# Nanobody mutations against a Rufibacter STAS/SEC14 domain-containing protein

Target: MMRIKEFPFLSVEVDEKASVISLHWSSEFTSEQYRQGCTWGLERVTALQLRYWLADTSKFARLQPADQKWTSEFLFPELSKVGLVKMAVVIPEDLYSHLAISTIIVEAKDATTFDTHYFVKQEEALAWMQS

Starting nanobody, numbered sequentially: QVQLQESGGGLVQAGDSLRLSCTTSGSISSRYIMGWFRQAPGEEREFGASIGRSGRTNYADSVKGRFTISRDNAKNTVYLQMNSLKAEDTAVYYCAASEITSGEPGGIEDYWGQGTQVTVSS

Backbone model:
Amino acid sequence: MMRIKEFPFLSVEVDEKASVISLHWSSEFTSEQYRQGCTWGLERVTALQLRYWLADTSKFARLQPADQKWTSEFLFPELSKVGLVKMAVVIPEDLYSHLAISTIIVEAKDATTFDTHYFVKQEEALAWMQS
Amino acid sequence: QVQLQESGGGLVQAGDSLRLSCTTSGSISSRYIMGWFRQAPGEEREFGASIGRSGRTNYADSVKGRFTISRDNAKNTVYLQMNSLKAEDTAVYYCAASEITSGEPGGIEDYWGQGTQVTVSS
Repeated sequence: MMRIKEFPFLSVEVDEKASVISLHWSSEFTSEQYRQGCTWGLERVTALQLRYWLADTSKFARLQPADQKWTSEFLFPELSKVGLVKMAVVIPEDLYSHLAISTIIVEAKDATTFDTHYFVKQEEALAWMQS
Repeated sequence: QVQLQESGGGLVQAGDSLRLSCTTSGSISSRYIMGWFRQAPGEEREFGASIGRSGRTNYADSVKGRFTISRDNAKNTVYLQMNSLKAEDTAVYYCAASEITSGEPGGIEDYWGQGTQVTVSS
């Protein structure tokens, strides 16, 4: 897996052969940083026509309600429009963050065309996306 | 199914400390994330604190530095130590749990206790 972008709050890796973008979030980031990272990922999926998105949220500690809404109302629909096929979520250990992600997915369900699945371990997520 | 029972609520004075307990009906495993939410009269339920399977904690800004969440897996209990209590901490406190498992979203069940009243008078 080739690493193509490092932010202080996010590491992004792209494997073009596997058609996977992987976003590894830190535990601390601002709303602006969150949206910057997501938008950067969306632009790469679009430019490279990637099919699979791995969201590594295992370290999430806090996601503001406005950013949850932005994710469900903007990011997920845009990922659907560009043809994303699967999103794997490596789930956070934090209860607040877990409920926040569940809220995003539920609220975006009617506008989402890709399959979403939770995983405790990244290895399981990568295997699922290639099946 | 896990069942949650809160205890330790009551009436205290501003500045006092209080410790809430949440006992589970089964073994607290690495498959559950645990936390505390609270609801003041006429308000929506809000996040207070959480503890993950690795022991990593998270706190709402309003309680950070004053509240401490911990767990004792041998006793199937999660604690909320509340120090420097303020009148604005008056609420019903709910213990909550969510199972960490792989699967489709929406198949994860949240569990809630019945709540324990904390009242802080000035």

All structures and outcomes here are computed predictions, untested by experiment.

## N to H at position 58

How does histidine fare at this CDR2 position?

Prediction: The mutant ranks lower than the starting design. The binder's N58 hydrogen-bonds to the target's D94 and A61 backbone, whereas the mutant cannot be placed reliably. A ring may be unable to reproduce the amide's geometry.

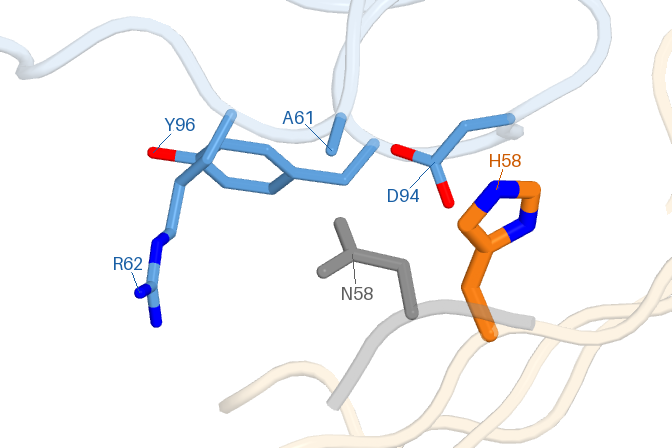
N to H at position 58 near target A61, R62 and D94, with the old side chain gray, the new orange and target residues blue. Here and below, any dashes link polar atoms that lie close in one sampled model; the text counts only contacts that most of the models share.

## S to N at position 50

What follows from putting asparagine here in CDR2?

Prediction: The mutation is predicted to destabilize the complex. The binder's S50 hydrogen-bonds to target D94 and rests against L95. Asparagine, though also polar, leaves the binding mode uncertain, perhaps because it needs more room.

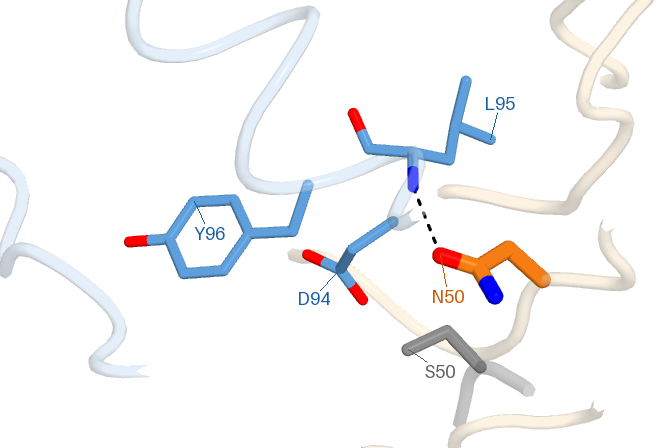
S to N at position 50, with target D94, L95 and Y96.

## G to N at position 35

What happens when this CDR1 glycine becomes asparagine?

Prediction: The design ranks lower. The binder's G35 only grazes target L95, and no dependable arrangement emerges with asparagine. The missing side chain may be what leaves space for that leucine.

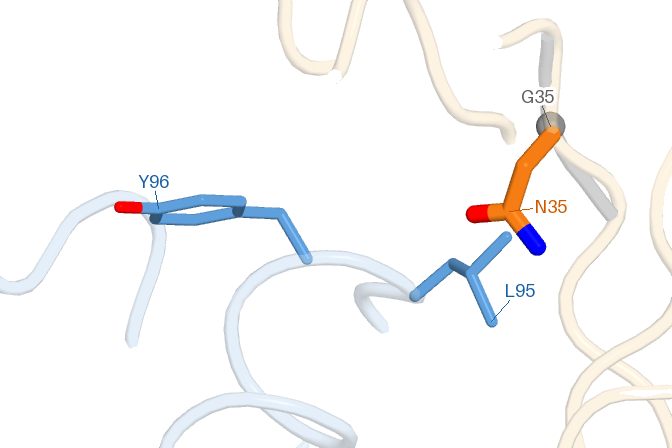
G to N at position 35, overlaid on the earlier pose, with target L95 and Y96.

## G to L at position 103

How does leucine compare with glycine in this part of CDR3?

Prediction: Leucine ranks lower. The binder's G103 forms a backbone-to-backbone hydrogen bond with target Y118, while the mutant's placement is uncertain. Such pairing may require glycine's flexibility or small size.

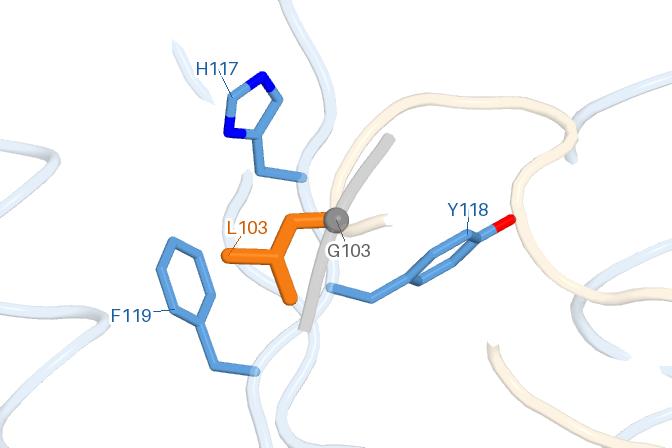
G to L at position 103, with target H117, Y118 and F119.

## I to Y at position 33

What does an aromatic ring do at this CDR1 site?

Prediction: Tyrosine is predicted to destabilize the complex. The binder's I33 nestles against target E93, L95 and H98. The mutant has no trustworthy pose, so a longer, rigid side chain probably fits poorly.

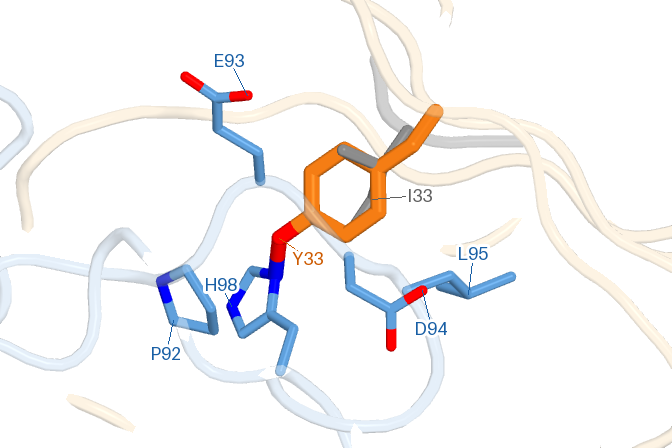
I to Y at position 33, with target E93, L95 and H98.

## G to Y at position 35

How does tyrosine fare in place of this CDR1 glycine?

Prediction: This mutant ranks lower. The light touch on target L95 gives way to an unresolved binding mode. Since amide and aromatic replacements both do this, limited space is a plausible cause.

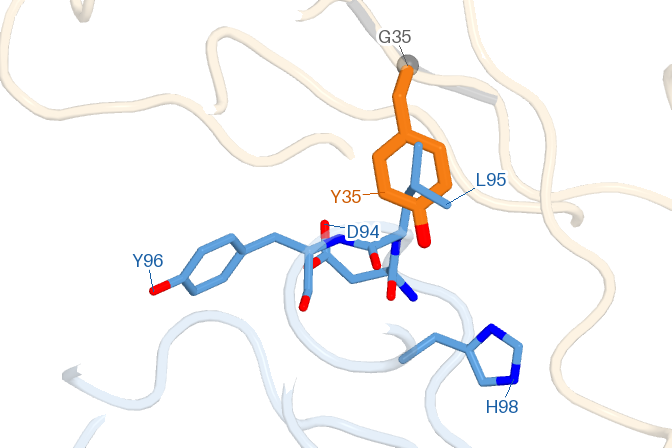
G to Y at position 35, overlaid on the earlier pose, with target D94, L95, Y96 and H98.

## T to F at position 101

What is the effect of phenylalanine at this point in CDR3?

Prediction: The ranking falls. The binder's T101 only skims target I91, Y118 and V120, and the mutant cannot be positioned with confidence. These faint contacts do not explain the result.

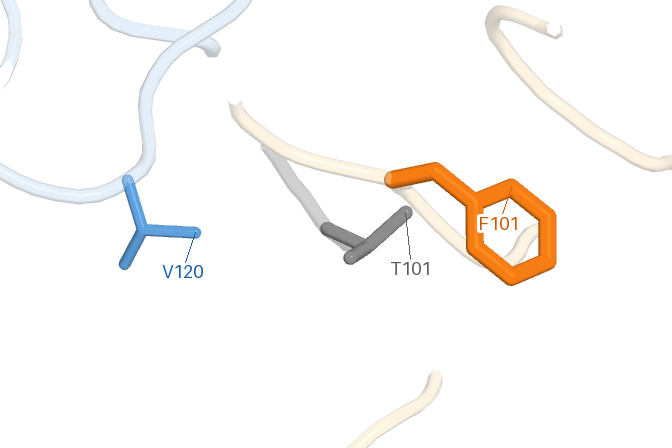
T to F at position 101, overlaid on the earlier pose, with target V120.

## S to K at position 50

How does a positive charge fare at this CDR2 site?

Prediction: Lysine is predicted to destabilize the complex. It could in principle pair with target D94, serine's hydrogen-bond partner, but no reliable pose results. As with asparagine, size may matter more than polarity.

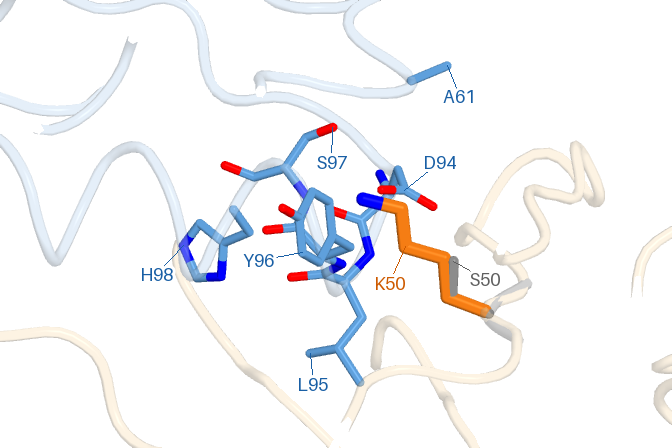
S to K at position 50, overlaid on the earlier pose, with target D94, L95 and Y96.

## A to P at position 96

What does proline do at the base of CDR3?

Prediction: The mutant ranks about level, so the starting sequence remains the best design so far. Alanine and proline both merely brush target L95, suggesting that neither contributes much directly.

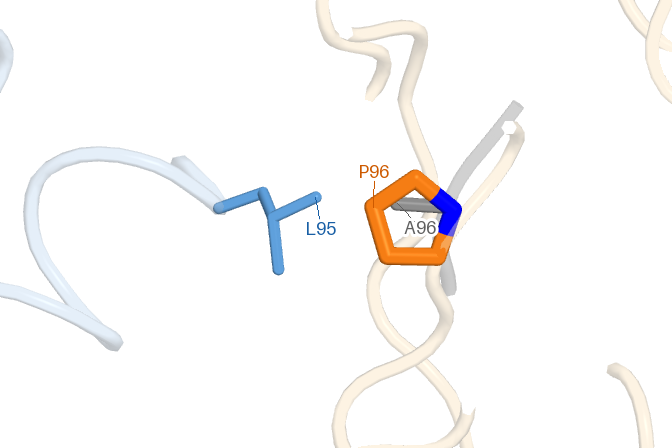
A to P at position 96, with target L95.

## I to Q at position 108

What comes of making this CDR3 residue polar?

Prediction: The mutant ranks far higher and becomes the best design so far. The binder's I108 lies against target H98 and Y118, while glutamine keeps only the Y118 contact. An amide may suit a partly exposed site, but the contacts alone do not explain the gain.

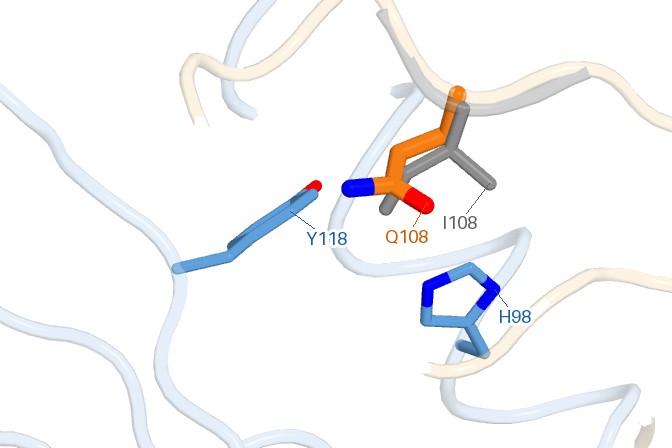
I to Q at position 108, with target H98 and Y118.

## G to H at position 103

With Q108 in the binder, how does histidine fare here in CDR3?

Prediction: It ranks far lower than the best design so far. Glycine's backbone bond to target Y118 gives way to an uncertain pose. Together with the leucine mutant, this suggests little tolerance for bulk.

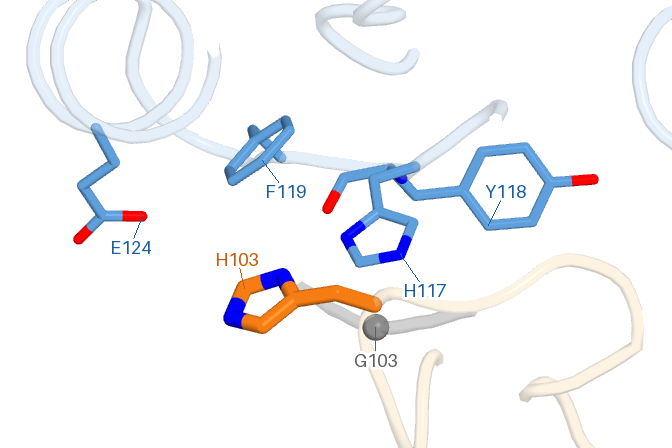
G to H at position 103, with target H117, Y118, F119 and E124.

## D to P at position 110

What does proline do near the end of CDR3?

Prediction: It is predicted to stabilize the complex and is kept alongside Q108. The binder's D110 hardly reaches target L99, whereas proline sits against it, and a nonpolar ring plausibly suits leucine better than a charge does. Binder R53 also gains a salt bridge to target E93.

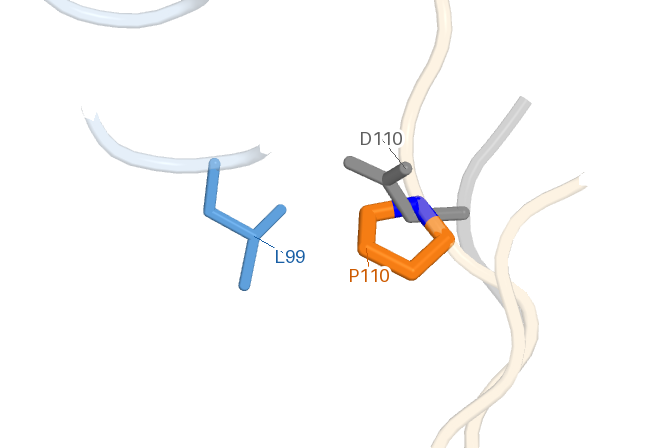
D to P at position 110, with target L99.

## S to K at position 98

How does lysine compare with this CDR3 serine?

Prediction: They rank about the same, and serine stays. Its hydrogen bond to target H98 is exchanged for lysine's packing against L95 and H98. The binder's R53 salt bridge disappears, but so does a like-charge approach of binder K64 to target R62, so the changes may cancel.

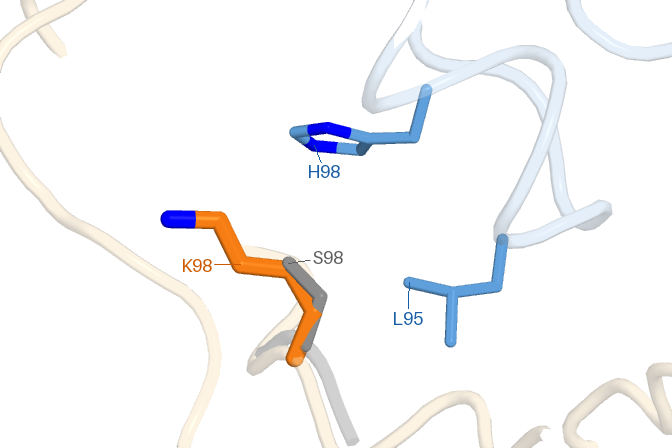
S to K at position 98, with target L95 and H98.

## G to L at position 52

What happens when this CDR2 glycine becomes leucine?

Prediction: The mutation is predicted to destabilize the complex greatly. Glycine scarcely meets target E93, while leucine presses against the acidic E93 and D94. Binder I33 loses target H98, binder R56 loses target K59, and binder N58 loses its bond to the target's A61 backbone. The added bulk probably displaces its neighbors.

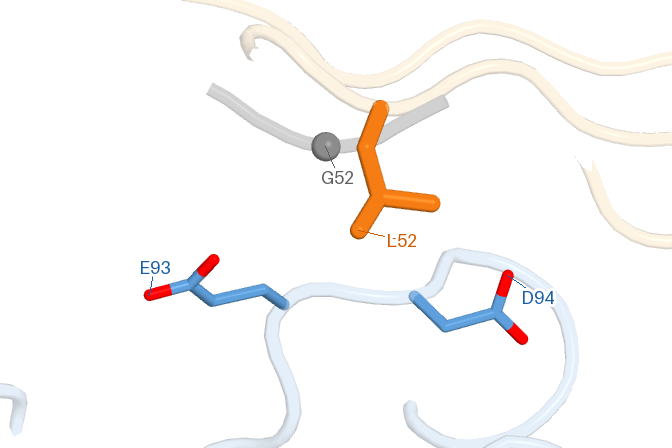
G to L at position 52, with target E93 and D94.

## N to Q at position 58

What does lengthening this CDR2 amide do?

Prediction: The design ranks far lower. Glutamine still touches target D94 but no longer hydrogen-bonds to it, and bonds to the target's backbone at F60 instead of A61. Binder F47 gains contact with target R62, while the R53 salt bridge and binder I100's contact with target V120 vanish. As histidine also suggests, asparagine's exact reach seems to matter.

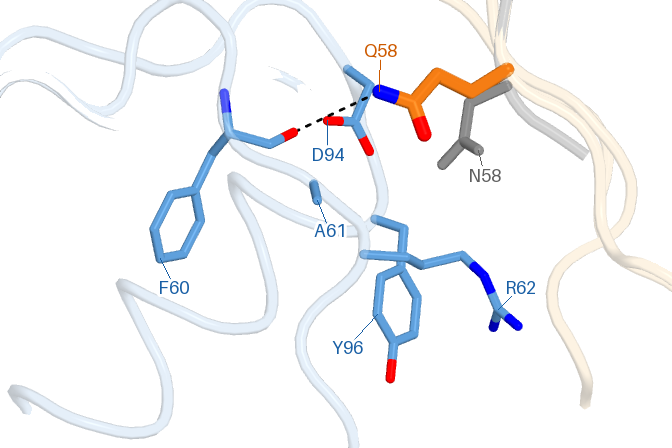
N to Q at position 58, with target F60, A61, R62 and D94.

## S to F at position 102

How does phenylalanine fare in place of this CDR3 serine?

Prediction: A large drop in rank follows. The binder's S102 touches target F119 and hydrogen-bonds to E124 and the V120 backbone. Phenylalanine is bulkier and lacks the hydroxyl, which may be why no convincing pose is found.

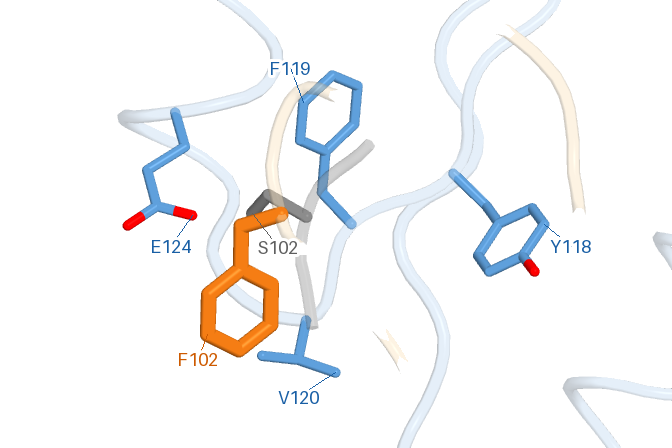
S to F at position 102, with target F119, V120 and E124.

## I to F at position 100

What does phenylalanine do at this CDR3 site?

Prediction: The mutant ranks higher and is kept. Isoleucine contacts target I91 and V120, and the ring extends that reach to P92 and E93. Broader coverage of a largely nonpolar patch appears to outweigh losing the binder's R53 salt bridge and R56 contact with target K59.

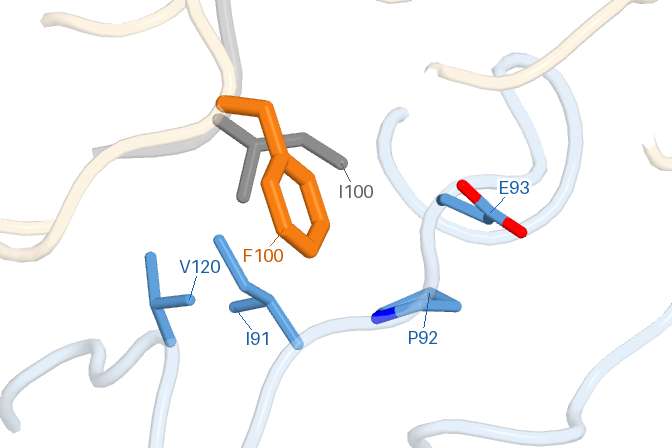
I to F at position 100, with target I91, P92, E93 and V120.

## What this target wants from a binder

The best design overall combines I to Q at position 108, D to P at position 110 and I to F at position 100. It ranks far higher than the start, with a confidently predicted interface.

Final nanobody: QVQLQESGGGLVQAGDSLRLSCTTSGSISSRYIMGWFRQAPGEEREFGASIGRSGRTNYADSVKGRFTISRDNAKNTVYLQMNSLKAEDTAVYYCAASEFTSGEPGGQEPYWGQGTQVTVSS

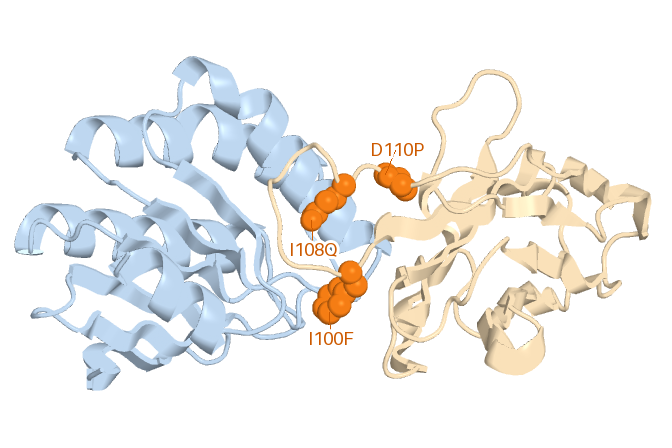
The final complex, with the target pale blue, the binder pale orange and the changed side chains as orange spheres.

The predictions favor nonpolar binder residues around target L95, Y96 and L99, supplied by I33, F37, F47 and P110, and an aromatic F100 over target I91 and V120. They favor glutamine over isoleucine at binder position 108, although it makes no clear contact in the final model.

Polar contacts appear to need compact side chains: binder S50 and N58 for target D94, and binder S102 for target E124 and the V120 backbone. Binder S54 hydrogen-bonds to target E93 and binder D61 pairs with target R62, though neither was varied. Binder G103 and P105 lie along the target strand around Y118.

The predictions favor keeping the binder's glycines at 35, 52 and 103 and avoiding larger residues at 33, 50, 58, 101 and 102, where every replacement tried ranks lower.